# Designing a minibinder for thiamine-phosphate synthase

The target is thiamine-phosphate synthase from Thermoprotei, an enzyme of vitamin B1 synthesis, and the sequence here may cover just one domain. The site is a stretch of strands and loops rich in valine, with a helix alongside.

Target sequence: MMEDRRRVIEEVKRALKLLEEDPIFYKLIPEVRTNLVMCVEDAKSIEDVVGVPGRITHVFGKVVPVGEPAYGGSWHMARLLLAIRRYFPEIRAAMNLRYYEELVKLAKELGYVVSFFDRRKEPEEIKRVEGRTMEWAAGEIYKNAGGRTPQIAYDLGDWGKEPGIVVFGRSATEVVEIALRLAHEAARRGII

Starting binder, 63 residues: MEIIKSLKSSPKGDNLIKILFQKDKGIYGIFIENLSKKKKALITRSDKKIIESAFETIKRKFF

A model of the two together, with the target as the first chain:
């Protein structure tokens, strides 16, 4: 237990360093900013999920994690991660990115498993309860995944809610490698 | 508004960076300017330690 918790924090720190050293990734940071989360194998609550307090922003083209990775360092991404693990326990990490329609198309072209959810279809009773949106979203991602473990999910947003992309993986490093592959291929094609 | 720290880089290449660690009405922030390129950014949070961490990160990246 103690070794796994330390390994998870160190994994997130290594993954963040890859993001910080990349010259392209800042273009994928959304207006709400990015968080990168990873949980321990037997995670039960947000306190078992490493995230970045204050999220990941950018300044003058450089990626800036605002706080240091810590357990309990994310609310929204950690809740989505815990919710999706009820369907896909092998998923242990997630990161949100800026939405580009062409990035979703590229992810499909590159062979990633892409799912989605549509916030416009969120039931009103779920919308009224803060925190239940992620449980509903995970259910929709599962429904739309076609029996496969999703690597990408997109959300087209709604009034007052920025559209987004989430990358899922077995580790923070895997999530970052997927995101960086997308970023660099998108840049090569002029999409970003 | 209270200025807690202020740093200004020596010019290196075409970048002159000014960083202010500030507090305003209980909110901590970092105001960053690239004076050479007339760009600015602001990061704010209520938690001082989070902003202290960001200040050191930004200092490392630009100084």
């Amino acid at each position: 237990m103690m070794e796994d918790r330390r390994r998870v924090i160190e994994e997130v720190k290594r993954a963040l360093k890859l993001l910080e050293e990349d010259p392209i990734f800042y273009k994928l940071i959304p207006e709400v900013r990015t968080n990168l989360v990873m949980c321990v194998e037997d995670a039960k609550s947000i306190e078992d999920v490493v995230g970045v307090p204050g999220r990941i922003t950018h300044v003058f083209g450089k990626v800036v994690p605002v706080g240091e990775p810590a357990y309990g360092g994310s609310w929204h991404m950690a809740r989505l991660l815990l919710a999706i693990r009820r369907y896909f326990p092998e998923i242990r990490a997630a990161m949100n990115l800026r939405y580009y329609e062409e990035l979703v198309k590229l992810a499909k072209e590159l062979g990633y498993v892409v799912s989605f959810f549509d916030r416009r279809k969120e039931p009103e009773e779920i919308k009224r309860v803060e925190g239940r949106t992620m449980e509903w979203a995970a259910g929709e991602i599962y429904k739309n995944a076609g029996g496969r473990t999703p690597q990408i999910a997109y959300d087209l947003g709604d009034w007052g809610k920025e559209p987004g992309i989430v990358v899922f993986g077995r580790s923070a490093t895997e999530v970052v490698e997927i995101a960086l592959r997308l970023a660099h291929e998108a840049a090569r094609r002029g999409i970003i | 508004m209270e200025i807690i720290k202020s740093l200004k880089s020596s010019p290196k290449g075409d970048n002159l960076i000014k960083i202010l660690f500030q507090k305003d009405k209980g909110i901590y922030g970092i105001f960053i300017e690239n004076l050479s390129k007339k760009k600015k950014a602001l990061i704010t949070r209520s938690d001082k330690k989070i902003i202290e961490s960001a200040f050191e990160t930004i200092k490392r990246k630009f100084f």

Most of the site runs from target P53 to E68, including V59, F60, V64 and V66, while the helix supplies E20. The binder faces it with several strands and a helix of its own. All structures and shifts in binding here come from computation, not measurement. Each variant is made from, and compared with, the best design so far, called the incumbent.

Variant 1. Q: Binder T57 grazes target E20, V64 and P65, while binder F62, on the same helix, rests against target V59, F60 and K62. True or false: T57E with F62W would favor binding relative to the starting design. A: False; the pair is predicted to disfavor it strongly. No reliable bound structure emerges. The larger ring or the new charge may fit poorly, but their effects cannot be separated.

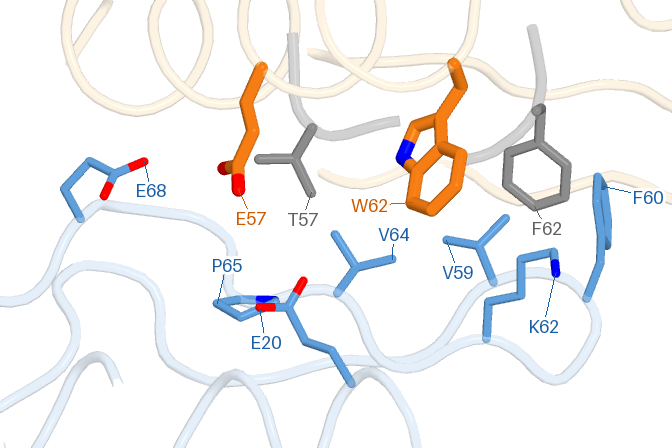
F62W and T57E overlaid on the earlier pose near target E20, V59, F60 and K62, with old side chains gray, new ones orange and target residues blue. Throughout, dashed lines are the polar contacts of just the one model drawn; the discussion ignores those that don't recur across predictions.

Variant 2. Q: On a binder strand, A41 touches target F60, and R45 lies against target G54, hydrogen bonding to its backbone. On the binder helix, S53 hydrogen bonds to target E68. Is a variant with A41L, R45S and S53K expected to keep, gain or lose binding? A: It is likely to lose a great deal. Its placement on the target is uncertain, so crowding by leucine and the loss of hydrogen bonds are only possible explanations.

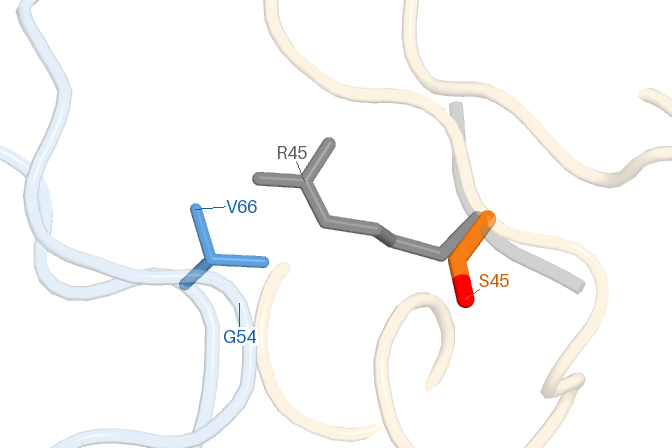
R45S overlaid on the earlier pose, beside target G54 and V66.

Variant 3. Q: F62L alone replaces the binder ring that meets target V59, F60 and K62. Would this variant bind better or worse than the incumbent? A: Far worse, by prediction, and with no dependable pose. Leucine is hydrophobic too, which suggests that this patch needs the size and flat shape of phenylalanine.

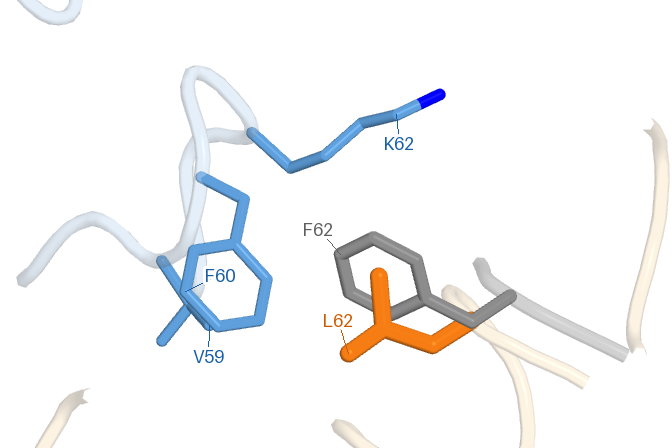
F62L with target V59, F60 and K62.

Variant 4. Q: R45H changes the binder arginine that contacts target G54 and bonds to its backbone. Where does this variant stand relative to the incumbent? A: Ahead in predicted binding, so R45H is carried forward. Histidine only brushes target G54, but binder A41 gains contact with target V59. The shorter side chain may let the strand settle against the hydrophobic surface, outweighing the lost hydrogen bond.

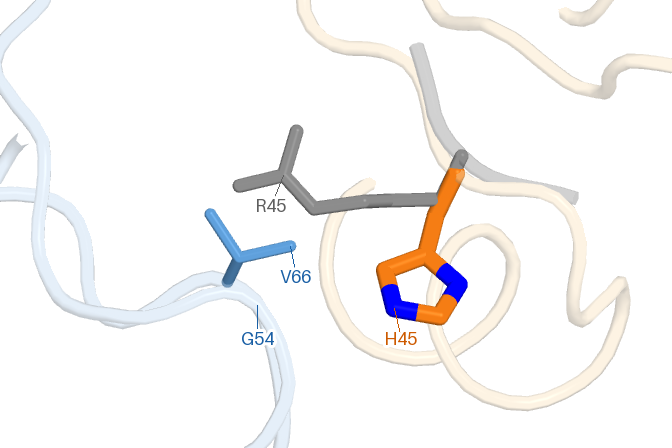
R45H with target G54 and V66.

Variant 5. Q: In the binder helix, A54 sits against target V66 and shares a backbone hydrogen bond with it, R60 has no steady partner, and F62 covers target V59, F60 and K62. True or false: A54K, R60Q and F62E together would favor binding. A: False; modelled binding falls sharply, and no trustworthy pose is found. Putting charges at two hydrophobic contacts is a plausible cause.

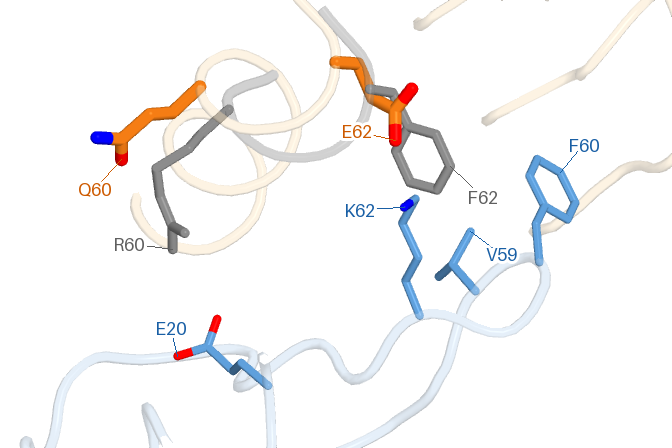
F62E and R60Q overlaid on the earlier pose, near target E20, V59, F60 and K62.

Variant 6. Q: A54F enlarges the binder alanine tucked against target V66. Should we expect it to keep, gain or lose binding? A: Expect a large loss. The ring reaches target T57, V64 and V66, but the backbone hydrogen bond disappears, and binder A41 loses target V59 and F60. Bulk here probably props the two surfaces apart.

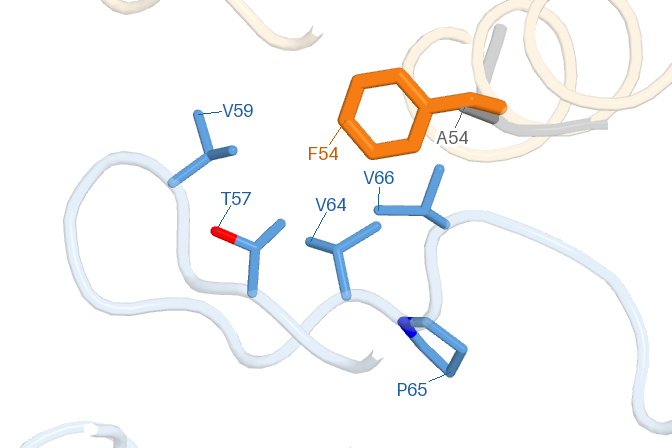
A54F among target T57, V59, V64 and V66.

Variant 7. Q: Binder I17, on a strand, has no steady target contact. Binder K61, on the helix, lies against target E20, K62 and V64, with a salt bridge to E20 and a hydrogen bond to the target V63 backbone. Would I17Y with K61L bind better or worse than the incumbent? A: Better, according to the prediction, and both changes are kept. Y17 now leans on target F60, while L61 only skims the lysine's former partners. The aromatic contact may supply the gain, or leucine may cost less to shield from water; neither change is tested alone.

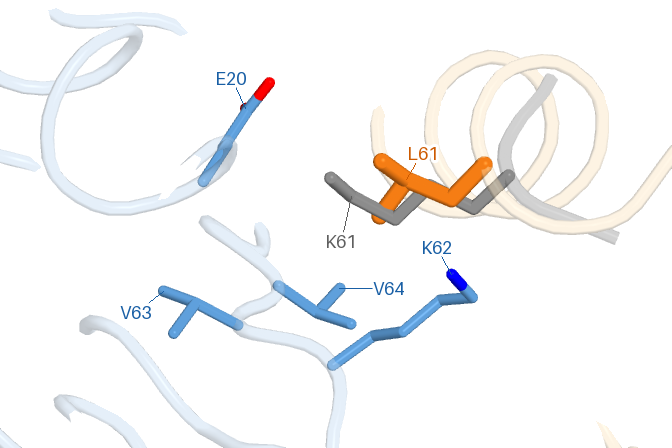
K61L with target E20, K62, V63 and V64.

Variant 8. Q: I58V trims one carbon from a binder helix residue that presses on target V64. Where does this variant stand? A: About level in computed binding, so the incumbent stays. Valine hardly reaches target V64, suggesting that close packing at this spot contributes little.

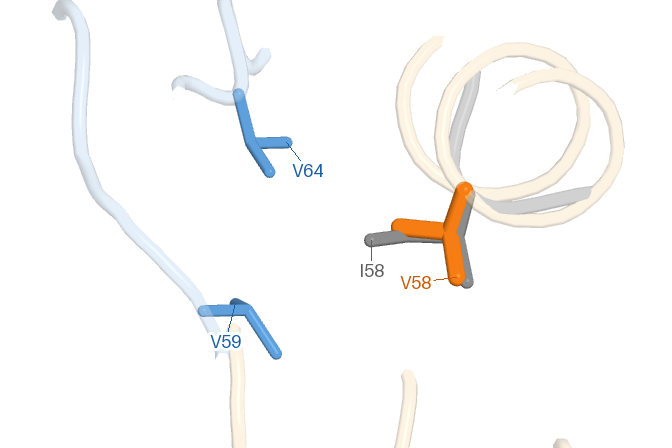
I58V with target V59 and V64.

Variant 9. Q: In the incumbent, strand residue I32 contacts target V59 and F60, S53 touches target G67, and R60 forms a salt bridge with target E20. True or false: I32G, S53R and R60Y together would favor binding. A: False; they are predicted to weaken it greatly, leaving no convincing pose. Glycine removes a hydrophobic side chain and may loosen the strand, arginine adds bulk, and tyrosine cannot form the salt bridge. Any of these could matter.

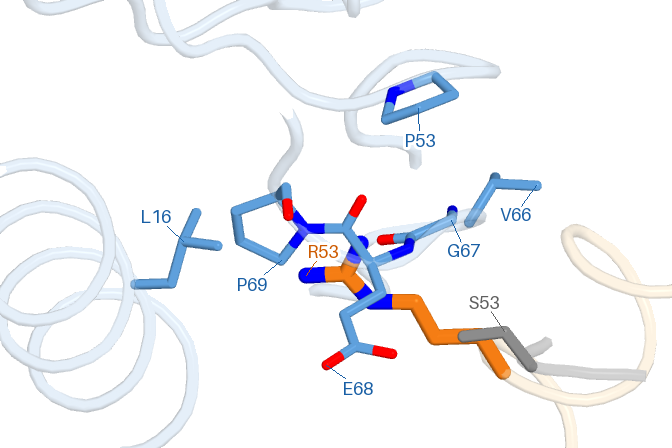
S53R overlaid on the earlier pose, near target V66, G67 and E68.

Variant 10. Q: Binder L61 lightly touches target E20 and K62 through V64, and binder F62 lies on target V59, F60 and K62. Is L61G with F62Q expected to keep, gain or lose binding? A: It is likely to lose heavily. G61 makes no lasting contact, and Q62 just grazes target K62. Binder F63 picks up target V59 and K62, but apparently cannot make up for the two missing hydrophobic side chains.

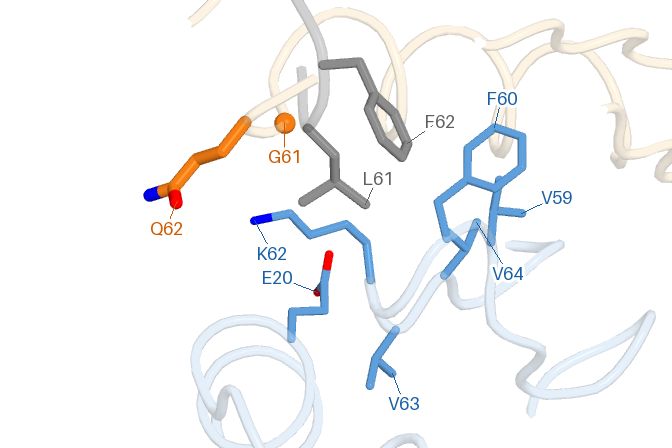
F62Q and L61G with target E20, V59, F60, K62 and V64.

Variant 11. Q: Binder T57 makes only glancing contact with target E20, V64 and P65. Would T57N bind better or worse than the incumbent? A: Neither; predicted binding is about the same, and the incumbent stays. N57 hydrogen bonds to the target P65 backbone, binder S53 gains bonds to the backbones of target V66 and E68, and binder L61 settles against target E20. The new bonds may simply replace ones made with water.

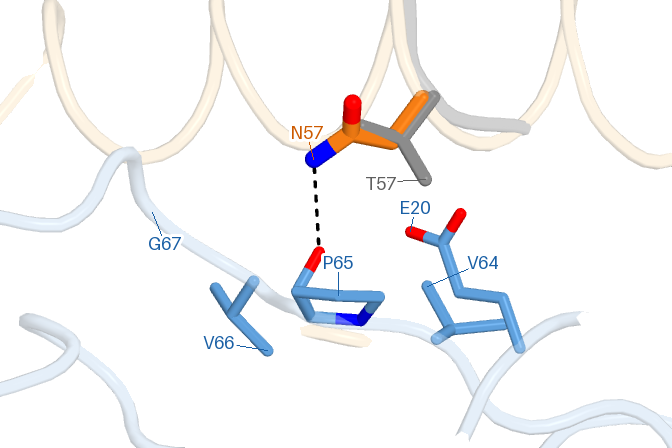
Binder T57N with target E20, V64, P65 and V66.

Variant 12. Q: Binder S36 sits in a loop without steady target contact, binder T57 skims target E20, V64 and P65, and binder I58 meets target V64. Where does the combination of S36L, T57N and I58V stand? A: Ahead in modelled binding, and all three are carried forward. The contacts gained in variant 11 return, and V58 only brushes target V64. Binder N34 loses target F60, and binder I50 loses target V66. T57N and I58V are each neutral alone, which points to S36L or a joint effect. L36 has no steady partner either, so the contacts do not explain the gain.

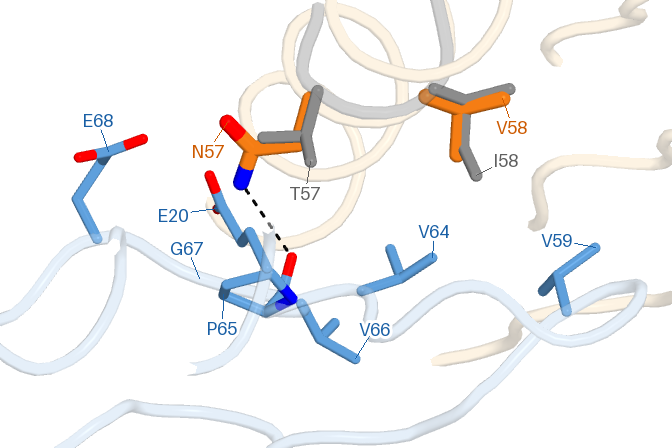
Binder T57N and I58V with target E20, V64, P65, V66 and E68.

Variant 13. Q: Along the binder helix, I50 touches target P53, A54 holds target V66, and F62 covers target V59, F60 and K62. True or false: I50A, A54M and F62I together would favor binding. A: False; computed binding is much weaker. A50 retains target P53, and M54 keeps the backbone bond while adding target V64, but I62 reaches only target K62. Binder A41 loses target V59 and F60, and binder I43 loses target V66. Binder T44 gains a backbone hydrogen bond to target R33, and binder H45 closes on target G54, seemingly too little to offset the lost hydrophobic packing.

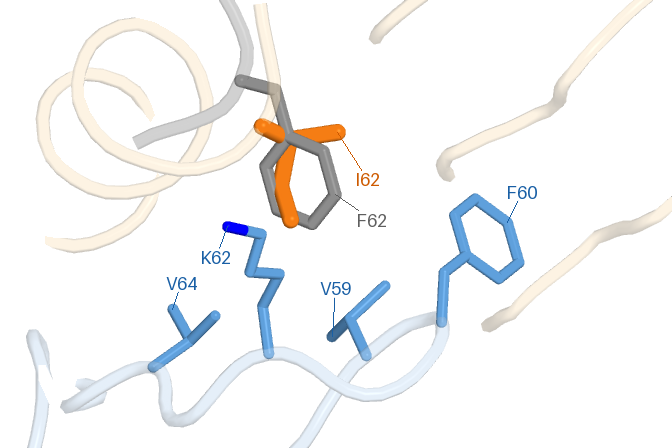
F62I with target V59, F60, K62 and V64.

Variant 14. Q: Binder strand residue K40 scarcely reaches target F60, while binder A54 nestles against target V66 and bonds to its backbone. Should K40F with A54K keep, gain or lose binding? A: A large loss is predicted. The binder adopts a different pose, with F40 on target T57, V64 and V66, and K54 in a salt bridge with target E31. Lysine may not fit the alanine's space, or the new ring may draw the binder elsewhere.

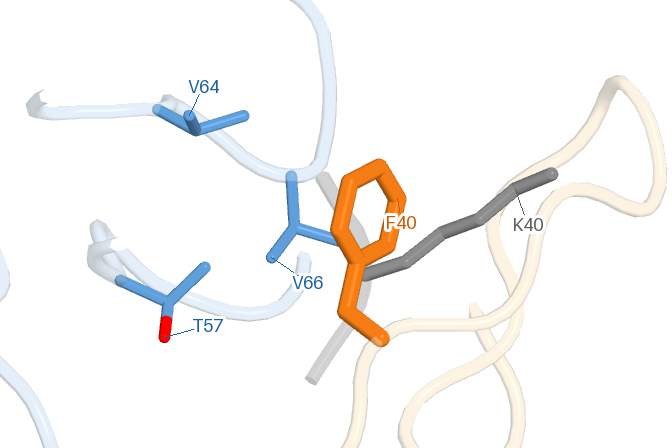
K40F with target T57, V64 and V66, the earlier binder overlaid on the variant's pose.

Variant 15. Q: Binder L61 now rests on target E20 and V64. Would L61I bind better or worse than the incumbent? A: Neither; it is expected to bind about as well, so leucine stays. Isoleucine keeps target V64 and trades target E20 for K62, suggesting that either hydrophobic shape serves here.

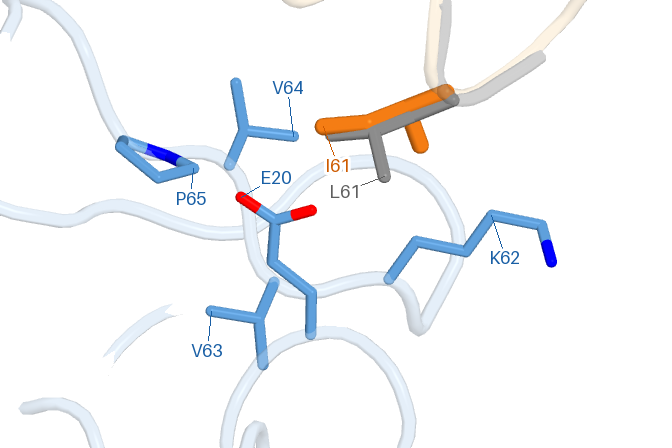
L61I with target E20, K62 and V64.

The best design is variant 12, which carries I17Y, S36L, R45H, T57N, I58V and K61L. It is predicted to bind far better than the start, and its interface is modelled with confidence.

Final sequence: MEIIKSLKSSPKGDNLYKILFQKDKGIYGIFIENLLKKKKALITHSDKKIIESAFENVKRLFF

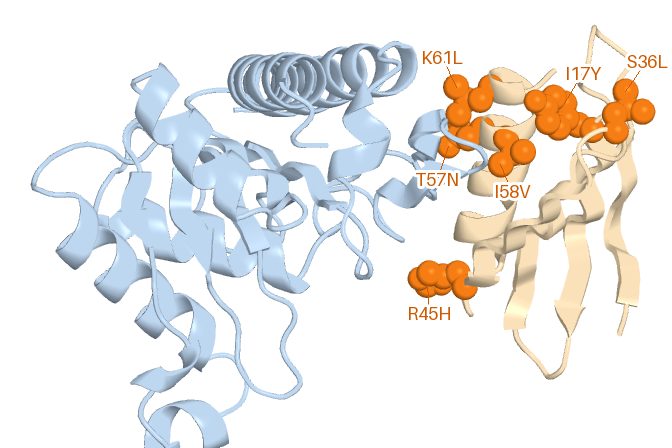
The final complex, with the target pale blue, the binder pale orange and side chains that differ from the start as orange spheres.

What does this target want from a binder? The predictions favor hydrophobic cover for target V59 and F60, shared among binder Y17, I32, A41, I43 and F62, with binder K39 also lying against F60. Phenylalanine at binder position 62 has especially clear support: even leucine is a large setback, and every variant that replaces it fares far worse.

They also favor a small residue at binder position 54, where alanine allows a backbone hydrogen bond with target V66. Nearby, binder I50 covers target P53, and the polar side chains of binder S53 and N57 bond to the target loop from P65 to E68, although N57 alone brings no gain. Binder R60 pairs with target E20. There is some freedom at binder position 58, which accepts isoleucine or valine, and at 61, which accepts leucine or isoleucine, while histidine is preferred to arginine at 45.

The predictions argue against bulk at binder position 54, against combinations that put charge at 54 or 62, and against new contacts that come at the cost of packing on target V59 and F60.